Researcher: The target is a type II toxin-antitoxin system PemK/MazF family toxin.

Target sequence: MGTAVNRGEIWLAHVGKKRRPVLILTRSEVLEVRDLVTVAEVTTSIRGLTVEVKIDHVVVGLDSPSVINCDGLHTVTQASLTGPIGRASEDVMREVCSAINQAVGC

Starting binder: GPEEEEEELEREFKKEFKEFLKEALKKAKSYEELEEAFYEFLENFVEKYGLEEVSEEMYEYALTLMMVMADINELN

A model of the two together, with the target as the first chain:
Amino acid sequence: MGTAVNRGEIWLAHVGKKRRPVLILTRSEVLEVRDLVTVAEVTTSIRGLTVEVKIDHVVVGLDSPSVINCDGLHTVTQASLTGPIGRASEDVMREVCSAINQAVGC
Amino acid sequence: GPEEEEEELEREFKKEFKEFLKEALKKAKSYEELEEAFYEFLENFVEKYGLEEVSEEMYEYALTLMMVMADINELN
């Protein structure tokens, strides 16, 4: 019995050459009818950029200080996801949406 | 060289796609309309630059950004 993927959750995905945590961006209701899911990378490579949204890594089950990299957006299949391992707060999701909107305007 | 030209083309693609997407999101009344405009953008881009197709990297970038922005704007 598989666990449904929901927006705001953190899962593990193979992105590039690494398996890493990702934040689910796609609305949960869309995931009921779509195979593809958009995600943002979660990374410990913190550069202090405005496209990075801080998360409380302890609350989301990560071992190290991490940020959501809103420049690191990917499309993956739901079947490629392992988890969930955590969930971002509503405040974090609002910051992520704001950062992505600004990136489109640049 | 060929690598520098490809990097410049990717930079131009991302710039043009962001401009396209910003305007397309204002006009599209459904995800289907946005998707139709998206494929039209791709067709126009390849014609403009004399390409057969965009690279896999360009396509993934554009598709991902379109889907993310459609979702943020609750476009159905």

Modeller: All structures here, and whether each change helps or hurts binding, are computed predictions that no measurement has confirmed.

Researcher: What does M67L do in the binder's third helix?

Modeller: The modelled interface improves, and this mutant becomes the parent, the design that further replacements build on. Methionine rests against target R34 and T38, while leucine keeps only T38. The less flexible leucine may cost less to hold in place.

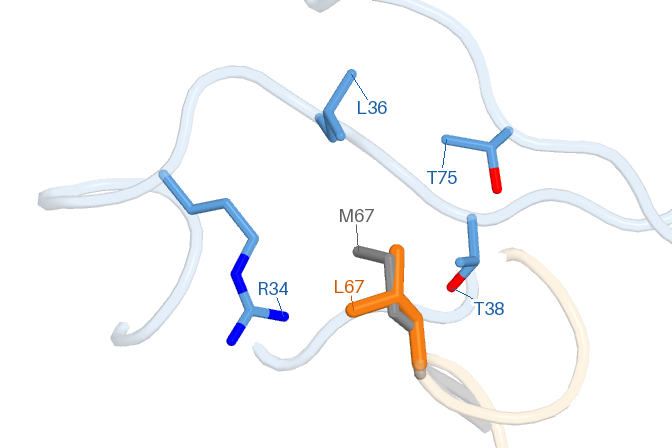
M67L near target R34, L36, T38 and T75, with the old side chain gray, the new one orange and target residues blue. Each close-up shows one of several predicted models, with close polar atoms joined by dashes; the discussion ignores those that don't recur across predictions.

Researcher: And L75Q, in the binder's terminal loop?

Modeller: It ranks far lower, so leucine stays. Both side chains only graze target R27, but binder D71 trades its salt bridge with target R7 for one with R34, and loses its packing and backbone hydrogen bond to R27. The damage may therefore be indirect.

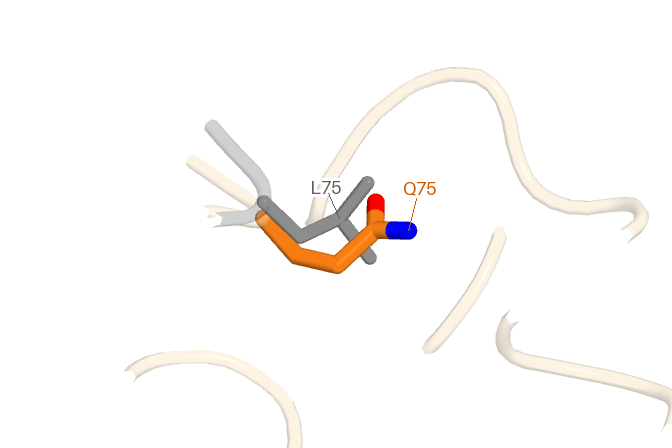
L75Q, with no target residue close enough to draw.

Researcher: What about E74G, next door?

Modeller: The modelled interface deteriorates sharply. Glutamate lies against target R27, which glycine hardly reaches. Removing a negative charge near arginine and loosening the backbone could both contribute.

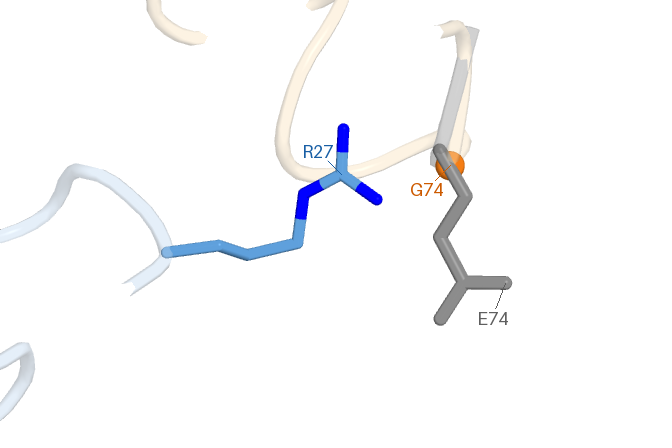
E74G beside target R27.

Researcher: How does L65K fare in helix 3?

Modeller: It ranks far below the parent. Leucine covers target V104, whereas the mutant has no reliably predicted placement. A charged side chain probably suits this nonpolar spot poorly.

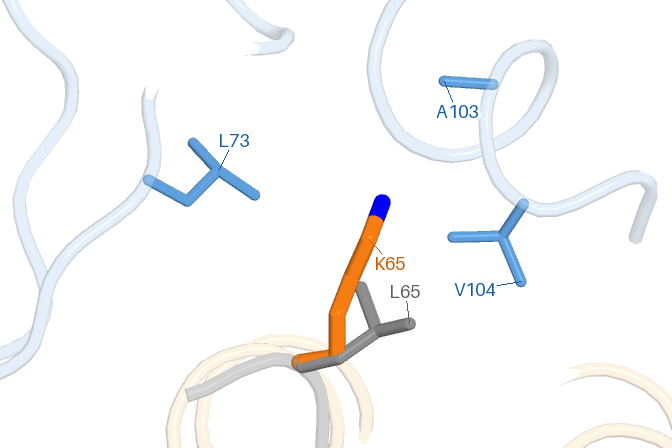
L65K laid onto the earlier design's pose, with target L73, A103 and V104.

Researcher: Suppose that helix takes L67E and A70S together.

Modeller: The mutant ranks much lower. In the parent, L67 meets target T38 and A70 skims target R27, but the new contacts are too uncertain to describe. Both replacements add polarity, and their effects cannot be separated.

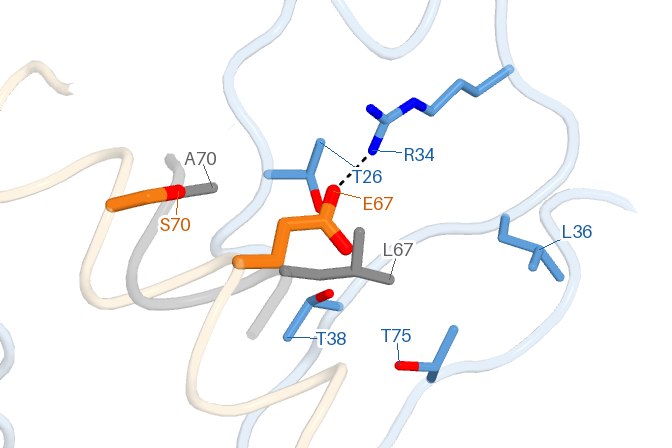
L67E and A70S with target T26, R34, L36, T38 and T75.

Researcher: What happens with K22N, in the binder's first helix?

Modeller: The ranking is essentially unchanged, and the parent stays. Lysine brushes target G105, while asparagine hydrogen-bonds to the backbone of target V104. That bond may only repay the cost of displacing water.

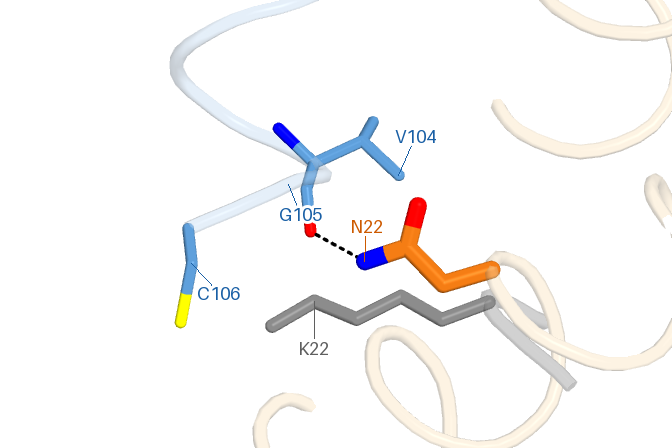
K22N near target V104, G105 and C106.

Researcher: And V68A in helix 3, combined with L75I?

Modeller: That pair ranks far lower. Binder V68 nestles among target L25, T38 and I100, while L75 only grazes target R27. The mutant cannot be placed with confidence. Alanine plausibly leaves a hollow, although L75I may share the blame.

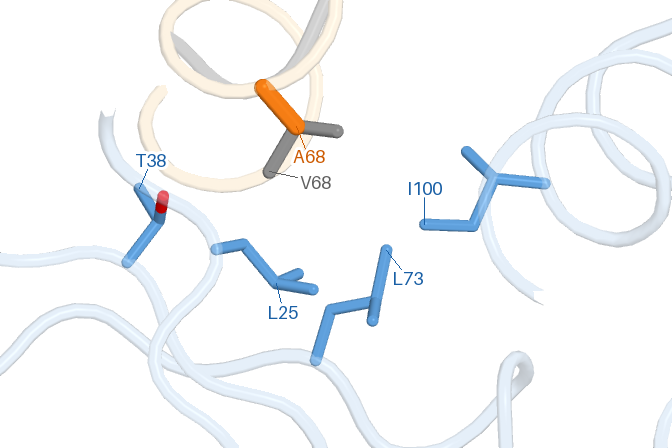
V68A laid onto the earlier design's pose, with target L25, T38, L73 and I100.

Researcher: What comes of K22R with N73H?

Modeller: The modelled interface improves, and both enter the parent. Where lysine barely reaches target G105, arginine lies against V104 and G105 and hydrogen-bonds to the V104 backbone. At the end of helix 3, binder N73 has no steady partner, but histidine hydrogen-bonds to target N101 and touches C106. Either or both may help by gripping the target's C-terminal region.

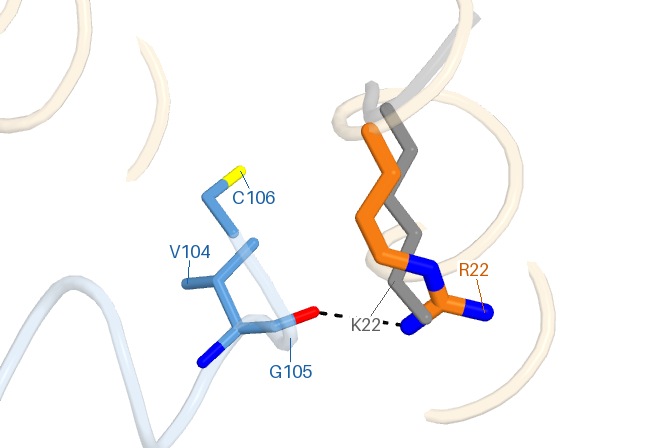
K22R with target V104, G105 and C106.

Researcher: How about I72M in helix 3, together with E74G?

Modeller: It ranks much lower. Binder I72 sits on target C97 and I100, but the mutant docks differently, with methionine against target P21 and T44. Position 74 loses its faint contact with target R27. E74G alone hurts an earlier parent, so methionine's share is unclear.

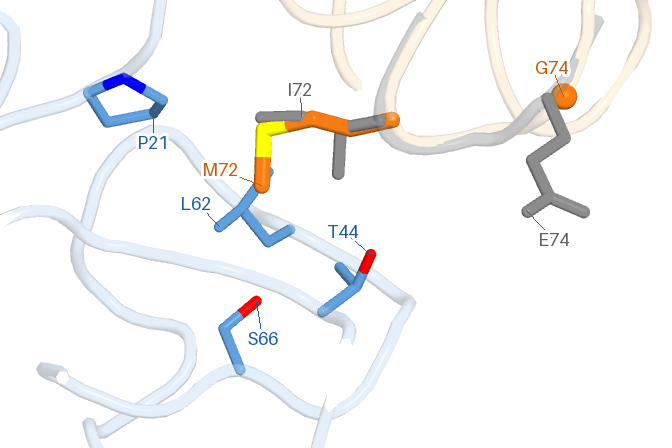
I72M and E74G, with the old binder laid onto the new pose near target P21, T44, L62 and S66.

Researcher: What do V46A in helix 2 and M58Q in helix 3 do?

Modeller: This mutant ranks higher and becomes the parent. Neither position has a steady target contact before or after, so the contacts do not explain the gain, and neither replacement can be credited alone.

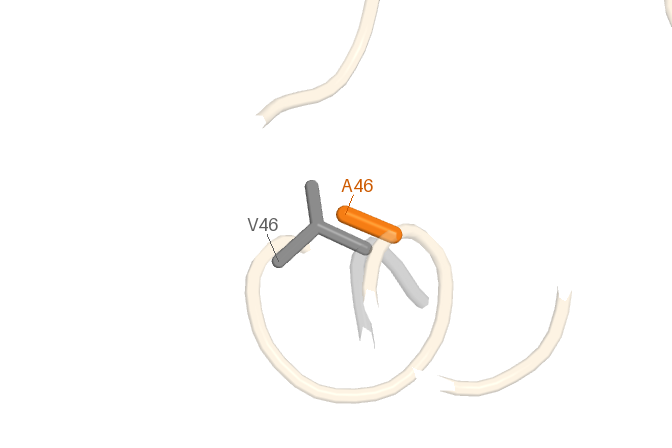
V46A, with no target residue near enough to show.

Researcher: And K18R in helix 1, paired with L75Y?

Modeller: The modelled interface deteriorates badly. Position 18 exchanges a hydrogen bond to the target A103 backbone for packing against V104, while position 75 keeps its backbone bond to target R27. Binder R22 also stops packing against V104, and binder H73 loses its bond to target N101. Disturbing those neighbours may be the cost, whichever replacement causes it.

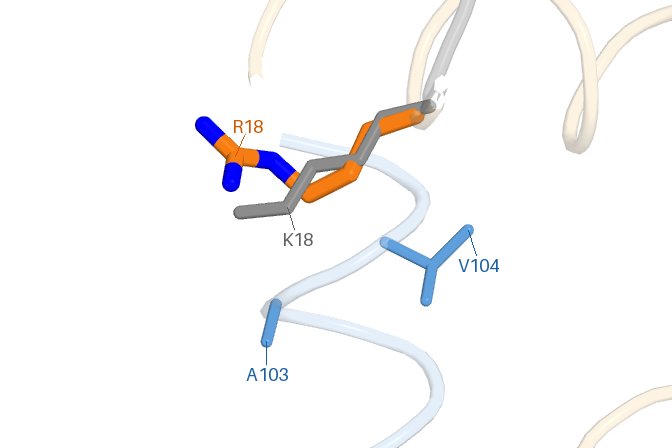
K18R beside target A103 and V104.

Researcher: What does L65K do in the current parent?

Modeller: It again ranks far lower. Leucine's packing against target V104 gives way to glancing contacts with target L73 and V104, and binder R22 loses its hold on V104 and G105. Binder D71 gains a salt bridge to target R7 and binder E74 meets target R27, but these apparently cannot make up for the losses.

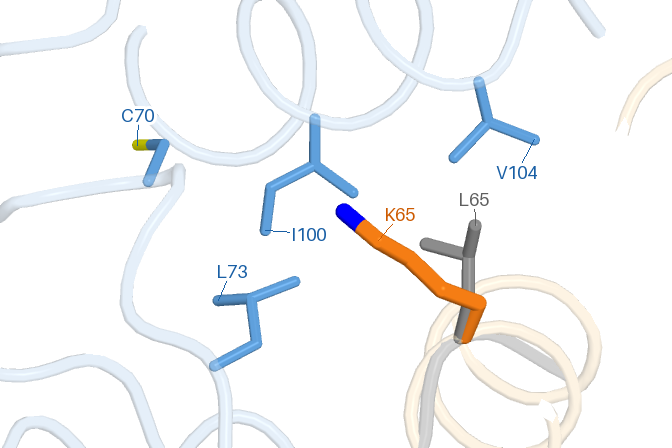
L65K among target C70, L73, I100 and V104.

Researcher: How does R22M with L67S compare?

Modeller: It ranks far beneath the parent. Binder R22 spans target V104 to C106 and binder L67 contacts target T38, whereas the mutant has no dependable docking. Methionine cannot donate arginine's hydrogen bond, and serine offers little nonpolar surface, so either could be responsible.

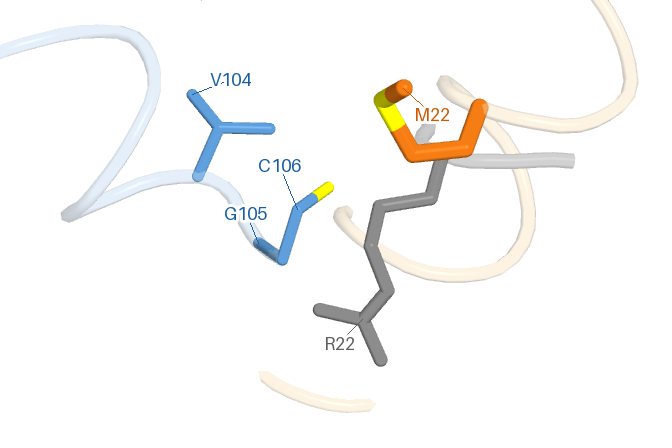
R22M near target V104, G105 and C106.

Researcher: And V54L, in the loop before helix 3?

Modeller: The ranking holds about level, and valine stays. Neither side chain steadily touches the target, which fits a mild replacement outside the interface.

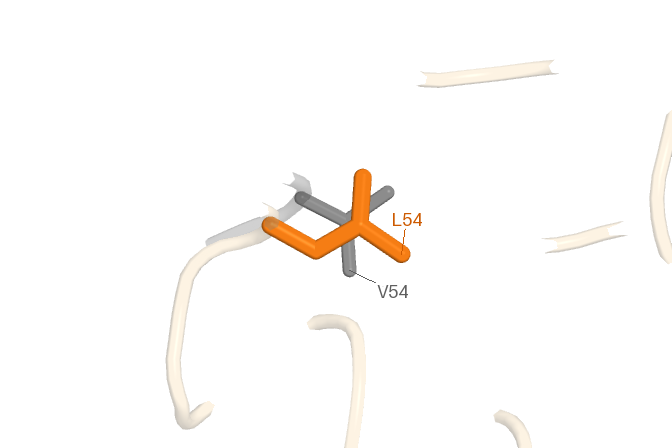
V54L, with no target residue within drawing distance.

Researcher: What about I72Y plus E74Q?

Modeller: The modelled interface deteriorates greatly. Isoleucine's packing on target C97 and I100 becomes a light touch on C97 and N101, while position 74 still skims target R27. Binder R22 loses packing and shifts its backbone bond from target V104 to G105, and binder L21 reaches target C106. Tyrosine may be too bulky, though E74Q could also matter.

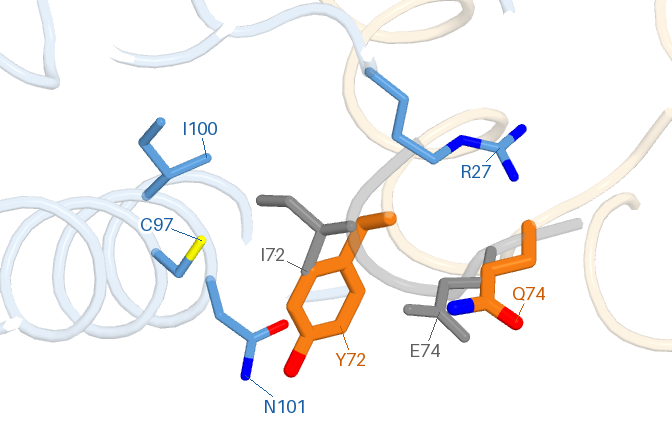
I72Y and E74Q with target R27, C97, I100 and N101.

Researcher: Suppose V68A comes with K15R, in helix 1.

Modeller: The mutant ranks lower. Position 15 has no steady contact either way. Unlike valine, which nestles among target L25, T38 and I100, alanine only grazes target T38 and L73. Binder L67 also loses T38, and binder D71 its bond to the target R27 backbone. The smaller side chain at 68 is the likelier cause, but it is not isolated.

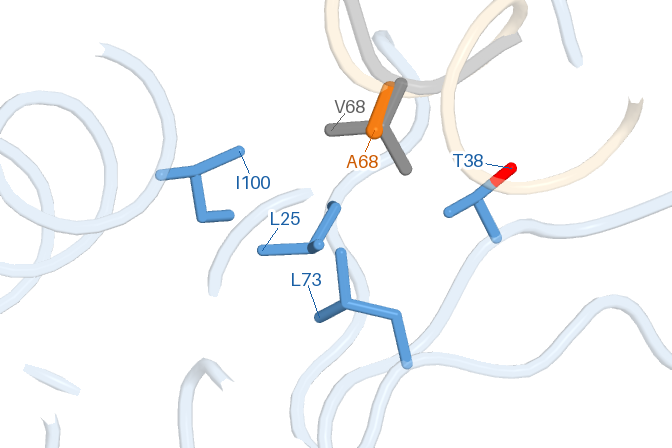
V68A among target L25, T38, L73 and I100.

Researcher: And L65I with I72L?

Modeller: The modelled interface deteriorates, so the parent stays. Position 65 still meets target V104, and 72 still meets target C97 and I100. Binder L21, Y31 and D71 gain contacts with target C106, R34 and R7 respectively, but binder R22 loses its grip on target V104 and G105. Altered branching may shift how the helices sit.

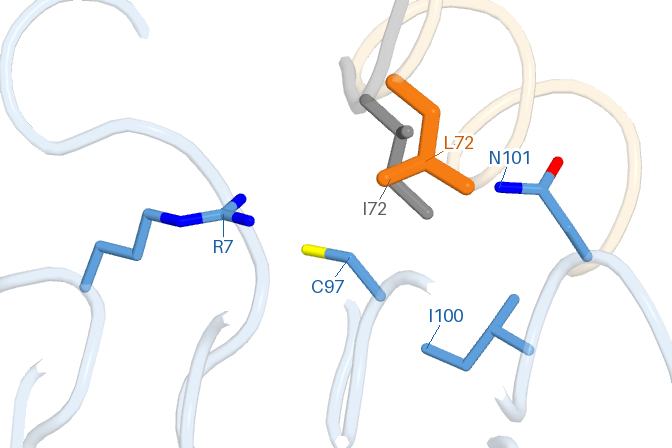
I72L near target R7, C97, I100 and N101.

Researcher: Which design ranks highest overall?

Modeller: The one carrying K22R, V46A, M58Q, M67L and N73H. It ranks far higher than the start, and its interface is predicted with confidence.

Final binder: GPEEEEEELEREFKKEFKEFLREALKKAKSYEELEEAFYEFLENFAEKYGLEEVSEEQYEYALTLMLVMADIHELN

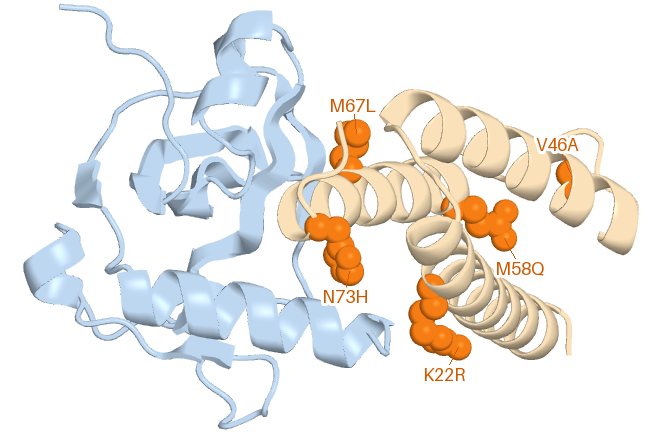
The whole final complex, with the target pale blue, the binder pale orange and side chains that differ from the start as orange spheres.

Researcher: What does this target want from a binder?

Modeller: The predictions favor a closely fitted nonpolar face on helix 3: binder L65 on target V104, L67 on target T38, V68 among target L25, T38 and I100, and I72 on target C97 and I100. Binder M69 adds packing and binder T64 hydrogen-bonds to target T75, though neither is varied.

Polar contacts flank that face. On one side, binder D71 forms a salt bridge with target R27, which also hydrogen-bonds to binder N76 and the L75 backbone. On the other, binder K18 and R22 donate hydrogen bonds to the target backbone at A103 and V104, and binder H73 bonds to target N101, with R22 and H73 favored as a pair.

The predictions argue against lysine at binder position 65, glycine at 74 and glutamine at 75. Less directly, since the evidence comes from paired replacements, they also disfavor polar side chains at 67, shrinking 68 and reshaping 72.